# Designing an antibody against a Planomonospora YCII-related protein

The target was a YCII-related domain-containing protein from Planomonospora, possibly just one domain of it. Its site combined a hydrophobic patch on a short helix, a glycine-rich loop, and neighboring strands and loops bearing lysine and arginine.

Target sequence: MLAYPVSTPQGPPRIWAVILNELVLAGRPCADWWQLYRPRFETSGQVTVLGSGVPGDLIQLGPYDRETADFIRGHLIEHDVPQGAVKIRRWKAKP

The binder was an antibody Fv, with a heavy chain (HC) and a light chain (LC).

Starting design: VH: QVQLVQSGPEVKKPGTSMKISCKASGFTTNDVVVQWVRQARGQRLEWIGWILLNNGKTNYAQKFQERVTITRDMSTSTAYMELSSLRSEDTAVYYCAAADLLDFERAYWGQGTLVTVSS VL: DIQMTQSPSSLSASVGDRVTITCRASQSNGRTANWYQQKPGRAPKLLIYADDDLGSGVPSRFSGSGSGTDFTLTISSLQPEDFATYYCQQSSIYGSTFGQGTKLEIK

The two are predicted to dock like this:
């Protein structure tokens, strides 16, 4: 058996993250909007900062189920975050 | 295809300034960050600072804050790094590195510029 | 003010060997680590970002992991082109810190 099946399905798995490079917001109207909204994610413990191979923080929002991740990404894009700047990936847990 | 081409090597006397360029070609957006890193012979990489090409915003390492100026010219897609009050310990290979902020799995590096500070 | 300390400073290994290089951050700040390869006279090349994601065009024999302050680069089966110096890094909008490097030499 390659992997154990999940034996306790208690809702959609929360293994997804919405990832963006925060520097992409600089100089865009969405920067003001993000300043308003980021604390909401931080207060609920949804923000993790990851390193990237480039300057700038990778902001990891999550963990979410896939539907919620898709909604969050869409919401960011609706507020003029460039579509390519926001990716959905597996959540990286940090201690 | 992205390329970063740096200006040629320089020999400078202590107390003077140097300014090196990094021409970035092949990027399709202005969402580009250029950083500067140096490496003295046998030493580790040392970060100097970055600049955003779209708005000219910079951030410098504390060690260099009083001596470094990073600028850009959007018309030529070129970043510049100027270091003043040069000393012998500033002798190093200086690299520019750039990335499209929309593509964080790729980073591009210039070929390096040797700056030698000696009397 | 994060310091990155690599271990070992140098390493001799043979083609086909499995190699592990470690990096420790001086304090936990919740960030992942990146890994770079540098050959003499050349610019660094990104191998791994965000602890365990491969850079573009990087072979799958390279892998990374991270937990807390401890980060690891593994090469599962060394190839002749892998003999180089390897650096870990943490990066942010406020700055970047590189480890001191690990020189990997042919045995």
């Amino acid at each position: 058996m390659l992997a154990y099946p999940v034996s306790t399905p208690q809702g959609p798995p929360r293994i997804w993250a919405v990832i963006l490079n925060e520097l992409v917001l600089a100089g865009r109207p969405c920067a003001d909007w993000w300043q308003l909204y980021r604390p909401r994610f931080e207060t609920s413990g949804q923000v993790t900062v990851l390193g990237s191979g480039v300057p700038g923080d990778l902001i990891q929002l999550g963990p979410y189920d896939r539907e919620t991740a898709d909604f969050i990404r869409g919401h960011l894009i609706e507020h003029d975050v460039p579509q390519g700047a926001v990716k959905i990936r597996r959540w990286k847990a940090k201690p | 295809q992205v390329q970063l081409v740096q200006s040629g090597p320089e020999v400078k006397k202590p107390g003077t300034s140097m300014k090196i360029s990094c021409k970035a070609s092949g990027f399709t957006t202005n969402d580009v960050v250029v950083q500067w890193v140096r490496q003295a012979r046998g030493q580790r990489l040392e970060w100097i600072g970055w600049i955003l090409l779209n708005n000219g915003k910079t951030n410098y390492a504390q060690k260099f804050q009083e001596r470094v100026t990073i600028t850009r010219d959007m018309s030529t897609s070129t970043a510049y790094m100027e270091l003043s009050s040069l000393r012998s310990e500033d002798t190093a290979v200086y690299y520019c590195a750039a990335a499209d902020l929309l593509d964080f799995e790729r980073a591009y590096w210039g070929q390096g510029t040797l700056v030698t500070v000696s009397s | 003010d994060i310091q990155m300390t690599q271990s070992p400073s140098s390493l001799s290994a043979s083609v086909g060997d499995r190699v592990t290089i470690t990096c420790r951050a001086s304090q936990s700040n919740g960030r992942t680590a990146n890994w770079y390869q540098q050959k003499p006279g050349r610019a660094p090349k990104l191998l791994i970002y965000a602890d365990d994601d491969l850079g573009s065009g990087v072979p799958s024999r390279f892998s990374g992991s991270g937990s807390g302050t401890d980060f690891t680069l593994t090469i599962s089966s060394l190839q002749p082109e892998d003999f180089a110096t390897y650096y870990c890094q943490q990066s942010s909008i406020y700055g970047s810190t590189f480890g001191q490097g690990t020189k990997l030499e042919i045995k």

Binder residues carry an HC or LC label and are numbered sequentially along each chain; unlabeled residues belong to the target. All structures and outcomes here were computed, and none was checked by experiment.

At the start, HC W50 and HC L101 lay against the hydrophobic surface formed by L23, V24 and P55, while HC F104 rested among I19, L58, K87 and R89. The LC hydrogen-bonded to the backbone from G51 to G53 and set aspartates against K92 and K94. Each trial modified the best design so far, the incumbent.

Trial 1. L to E at HC position 102 versus the incumbent: the advantage in predicted binding went to the variant. In the third HC loop, leucine had touched V24, G84 and A85. Glutamate gave up V24, kept the others and formed a hydrogen bond to K87 through its own backbone. A polar residue may have been more at home beside that lysine. The change was carried forward.

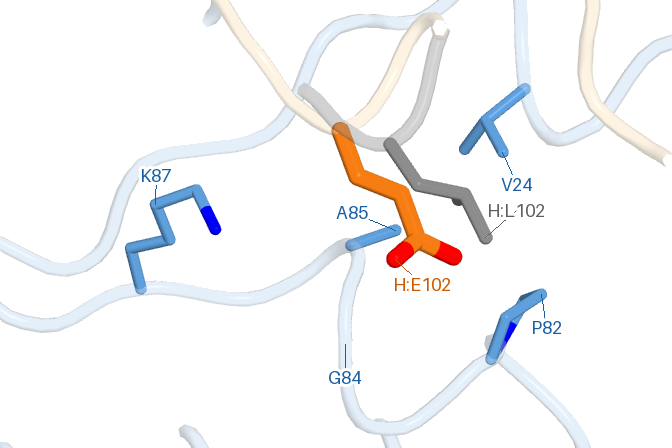
L to E at HC position 102 near V24, G84, A85 and K87, with the old side chain gray, the new one orange and target residues blue. Dashes in these pictures mark polar contacts in a single prediction; the discussion ignores those that don't recur across predictions.

Trial 2. For L to I at HC position 101, the call was that predicted binding went down. Both side chains contacted L23 and V24, so the partners alone did not explain the loss. Isoleucine branches closer to the backbone and perhaps fitted the patch less comfortably. Leucine stayed.

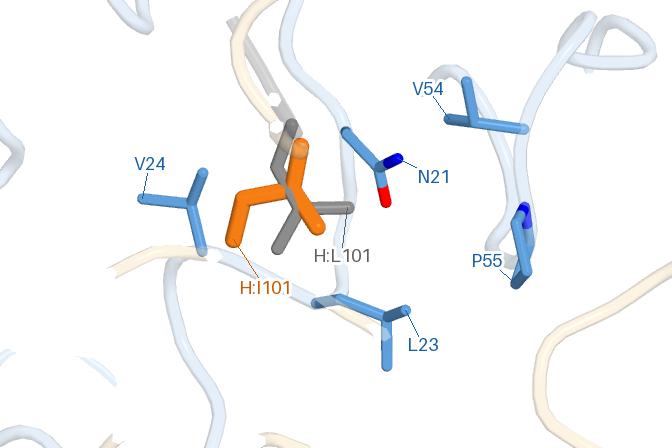
L to I at HC position 101, with L23, V24, V54 and P55.

Trial 3. The variant with S to T at LC position 92 was expected to bind on par with the incumbent. Serine, in the third LC loop, only grazed G56 and D57, and so did threonine. The added methyl group apparently found little to do, and serine was kept.

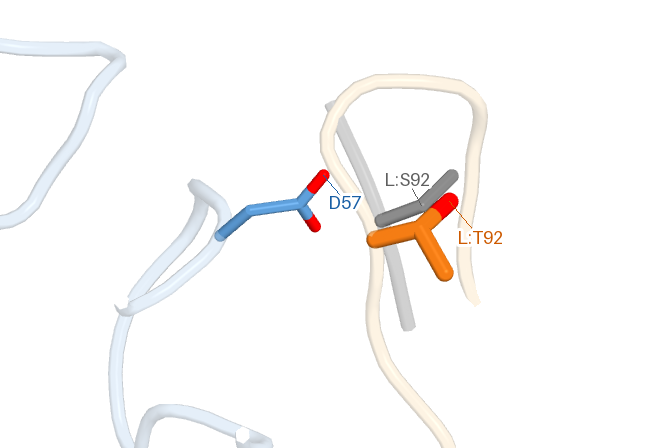
S to T at LC position 92, beside D57.

Trial 4. With T to Y at LC position 32, the modelled association seemed to hold. Threonine, in the first LC loop, had touched L50 and hydrogen-bonded to the G51 backbone. Tyrosine kept L50 and reached K92 and K94 but lost the bond. Broader contact may have offset that loss. The incumbent remained.

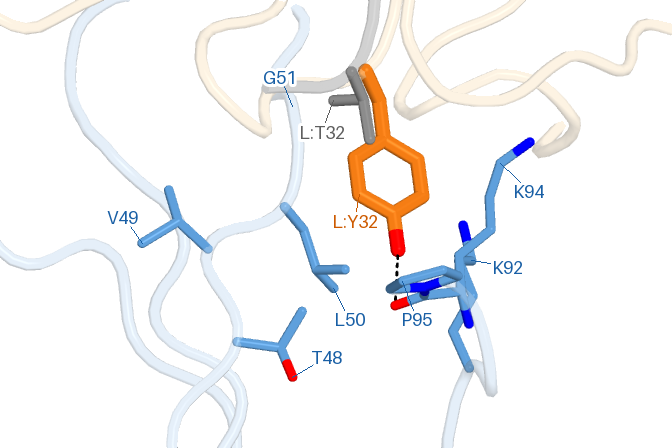
T to Y at LC position 32, among L50, G51, K92 and K94.

Trial 5. N to S at HC position 55 versus the incumbent was a tie in predicted binding. Asparagine, in the second HC loop, had hydrogen-bonded to the A26 backbone, whereas the shorter serine made no lasting contact. Elsewhere, LC Y36 gained a bond to the G53 backbone and LC S67 met P95, possibly compensating. The change was dropped.

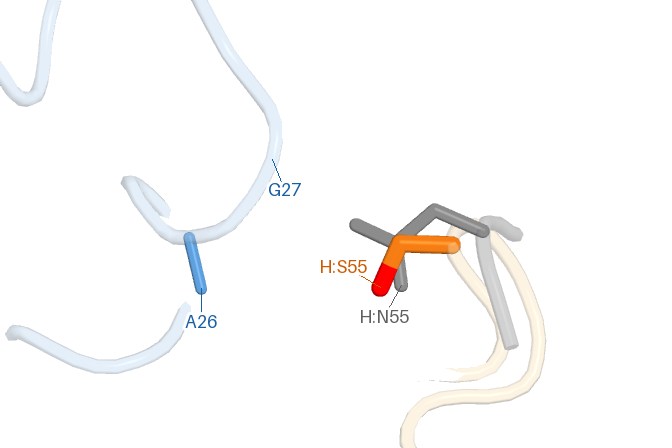
N to S at HC position 55, near A26 and G27.

Trial 6. For D to N at HC position 31, computed binding came out flat. Aspartate, in the first HC loop, had formed a salt bridge with R28. Neutral asparagine leaned on V24 instead, and HC F104 picked up contact with R89. The charge pair looked replaceable, but with nothing gained overall, aspartate stayed.

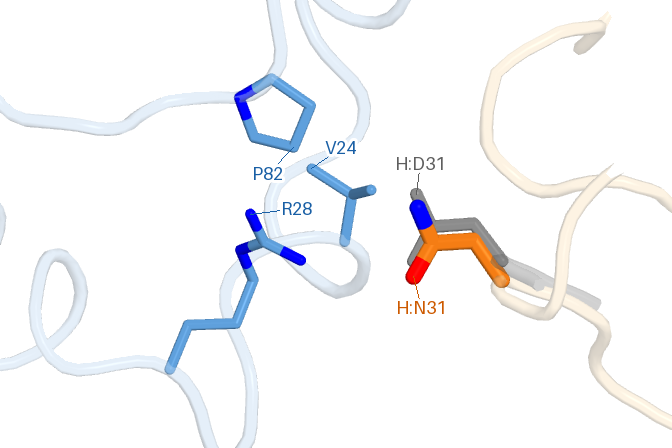
D to N at HC position 31, with V24, R28 and P82.

Trial 7. The variant with R to A at LC position 31 was predicted to bind about as well as the incumbent. Arginine's salt bridge from the first LC loop to D57 disappeared, and alanine merely brushed K94. Salt bridges often barely repay the cost of taking their charges out of water, which may have applied here. Arginine was retained.

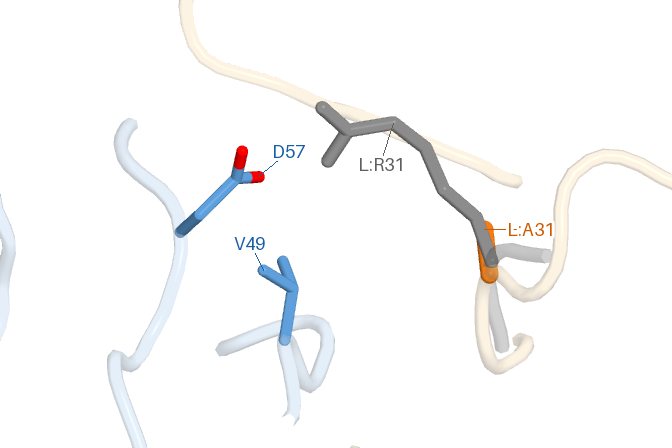
R to A at LC position 31, near V49 and D57.

Trial 8. With E to D at HC position 105, the modelled association seemed to improve. Glutamate, in the third HC loop, had made a salt bridge with R89. Aspartate, with the same charge but one carbon fewer, had no persistent target contact. The contacts did not explain the gain, although the shorter side chain might have suited the loop's shape. This variant became the incumbent.

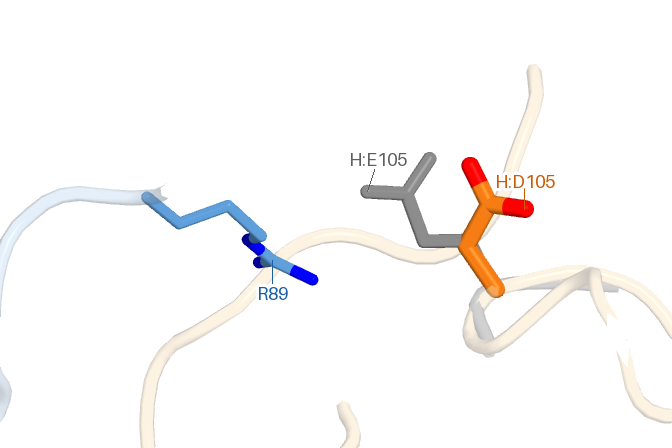
E to D at HC position 105, with R89.

Trial 9. V to I at HC position 32, K to I at HC position 57 and E to N at HC position 102, together versus the incumbent: the predicted advantage went to the variant. HC position 32 had no stable target contact before or after. In the second loop, HC I57 settled against A26, which lysine had not engaged. HC N102 preserved glutamate's contacts with G84, A85 and K87 and added a hydrogen bond to the A85 backbone. Both the hydrophobic contact and the amide's bond were plausible contributors, but no change was tested alone. All three were carried forward.

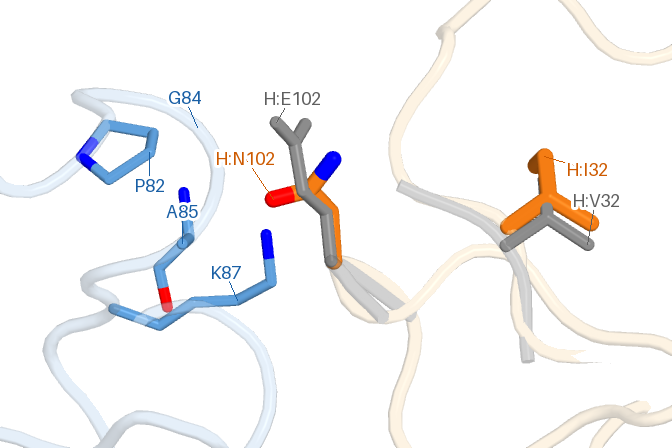
E to N at HC position 102 and V to I at HC position 32, with P82, G84, A85 and K87.

Trial 10. For A to M at HC position 99, predicted binding was sharply down. Both residues touched V54 from the third HC loop. With methionine, however, HC F104 lost its backbone-to-backbone hydrogen bond with G53 and its contact with R89, and LC Y49 also came off G53. The larger side chain probably crowded the target's glycine-rich loop and disturbed its neighbors. Alanine stayed.

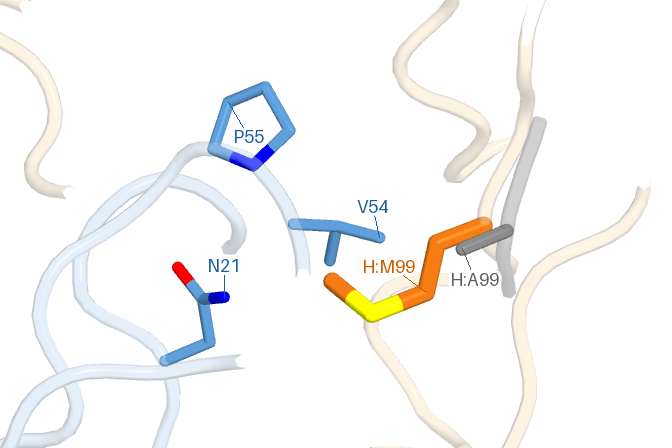
A to M at HC position 99, beside N21, V54 and P55.

Trial 11. The variant with A to L at HC position 99, D to L at HC position 103 and S to H at LC position 92 was expected to bind far more weakly than the incumbent. Beforehand, HC A99 had sat against V54, HC D103 had skimmed it, and LC S92 had lightly touched G56 and D57. The variant could not be placed reliably on the target, so its contacts were unknown. Crowding at HC position 99 would agree with trial 10, but the other changes could also have hurt. None was kept.

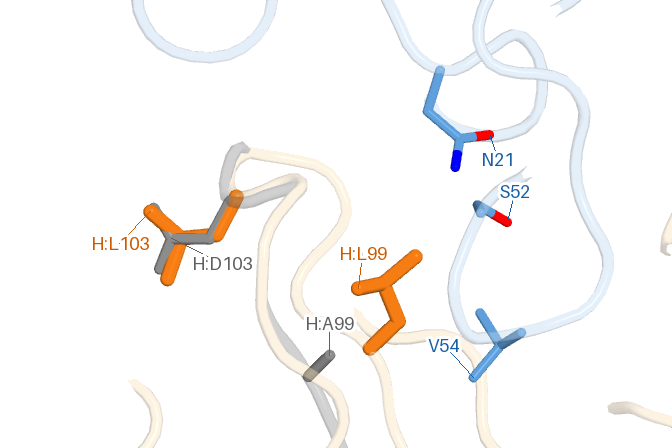
A to L at HC position 99 and D to L at HC position 103, with N21, S52 and V54.

Trial 12. With L to M at HC position 52, T to D at LC position 32 and Y to F at LC position 49, the computed association seemed to hold. HC M52 kept leucine's contact with L23 and extended to A26. LC D32 retained L50 and the G51 backbone bond, and turned a simple contact with K94 into a salt bridge. In the framework, LC F49 lacked tyrosine's hydrogen bond to R89 and lay against S52 and G53 rather than G53 and L58. Gains and losses may have cancelled, and the incumbent stood.

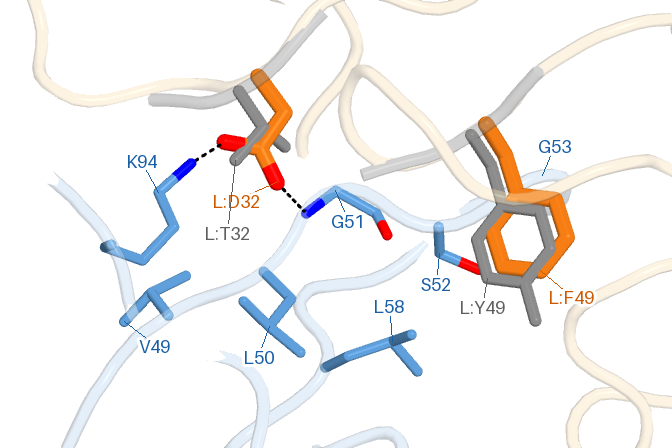
T to D at LC position 32 and Y to F at LC position 49, with L50, G51, S52, G53, L58 and K94.

Trial 13. Y to E at LC position 49 versus the incumbent ended in a predicted tie. Glutamate replaced tyrosine's ring contacts and R89 bond with a contact to S52 and a hydrogen bond to the G53 backbone. HC D105 now paired with R89, while HC F104 lost its G53 bond and LC D51 its salt bridge to K94. The interface appeared to trade partners without net benefit, so tyrosine remained.

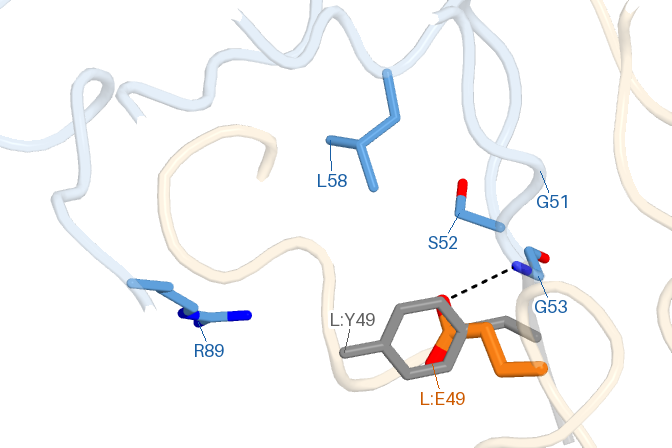
Y to E at LC position 49, among S52, G53, L58 and R89.

Trial 14. For L to P at HC position 52, L to W at HC position 101 and F to L at HC position 104, the call was a steep fall in predicted binding. HC P52 let go of L23, while HC W101 kept L23 and V24 and added N21. HC L104 held only L58, losing I19, K87, R89 and the G53 backbone bond. The binder shifted, and further contacts with A26, A85 and K94 disappeared. Removing the phenyl ring was a likely cause, though proline's rigidity or tryptophan's bulk could have contributed. All three were discarded.

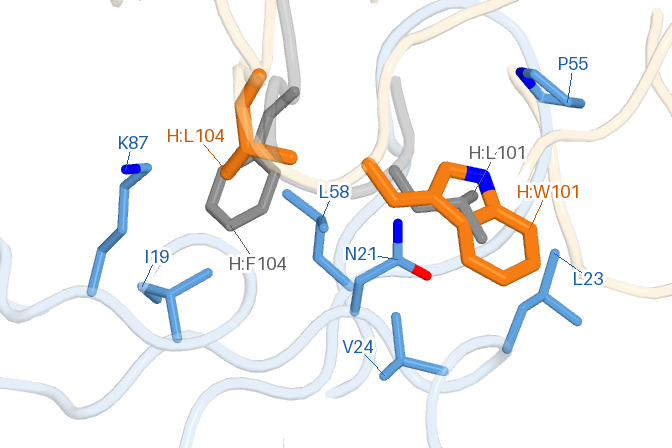
F to L at HC position 104 and L to W at HC position 101, with I19, N21, L23, V24, L58 and K87.

Trial 15. The variant with L to R at HC position 101 was predicted to bind much more weakly than the incumbent. Arginine still touched L23 and V24, and even hydrogen-bonded to the L23 backbone, but it brought positive charge close to R28. HC N55 and HC I57 both lost hold of A26. Repulsion, along with the cost of placing a charge on a hydrophobic patch, probably outweighed the new bond. Leucine was kept.

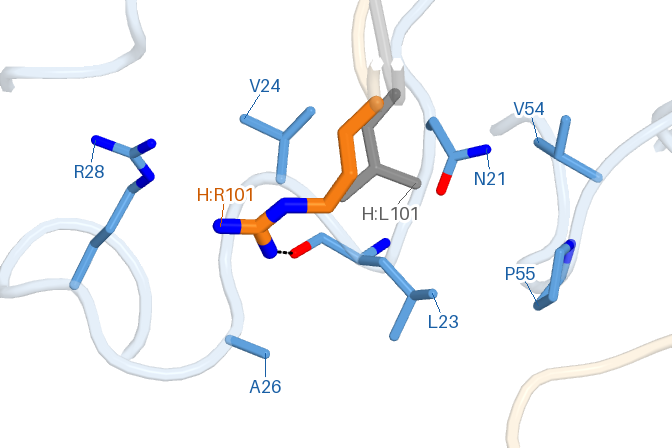
L to R at HC position 101, near L23, V24, A26 and R28.

The best design overall came from trial 9. It differed from the start only in the HC: V to I at position 32, K to I at 57, L to N at 102 and E to D at 105. Its predicted binding was far better than the starting design's, with moderate confidence in the modelled interface.

Final design: VH: QVQLVQSGPEVKKPGTSMKISCKASGFTTNDIVVQWVRQARGQRLEWIGWILLNNGITNYAQKFQERVTITRDMSTSTAYMELSSLRSEDTAVYYCAAADLNDFDRAYWGQGTLVTVSS VL: DIQMTQSPSSLSASVGDRVTITCRASQSNGRTANWYQQKPGRAPKLLIYADDDLGSGVPSRFSGSGSGTDFTLTISSLQPEDFATYYCQQSSIYGSTFGQGTKLEIK

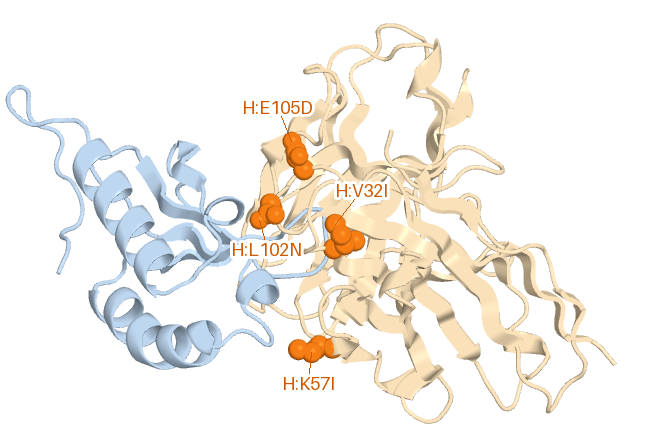
The whole final complex, with the target pale blue, the binder pale orange and side chains that differ from the start as orange spheres.

The predictions favored a closely fitted third HC loop. That meant a small alanine at HC position 99 against V54 and leucine at HC position 101 on L23 and V24. It also meant a polar residue at HC position 102 beside A85 and K87, and aspartate over glutamate at HC position 105. Phenylalanine at HC position 104, asparagine at HC position 102 and isoleucine at HC position 57 looked useful too, though their evidence came from combined changes.

The LC supplied backbone hydrogen bonds along the glycine-rich loop and acidic partners for K92 and K94, and it tolerated varied side chains at LC positions 31, 32 and 49. Individual salt bridges to R28, D57 and R89 could be given up without a predicted penalty. What the predictions argued against was bulk at HC position 99, early branching or positive charge at HC position 101 and, more tentatively, losing the aromatic ring at HC position 104.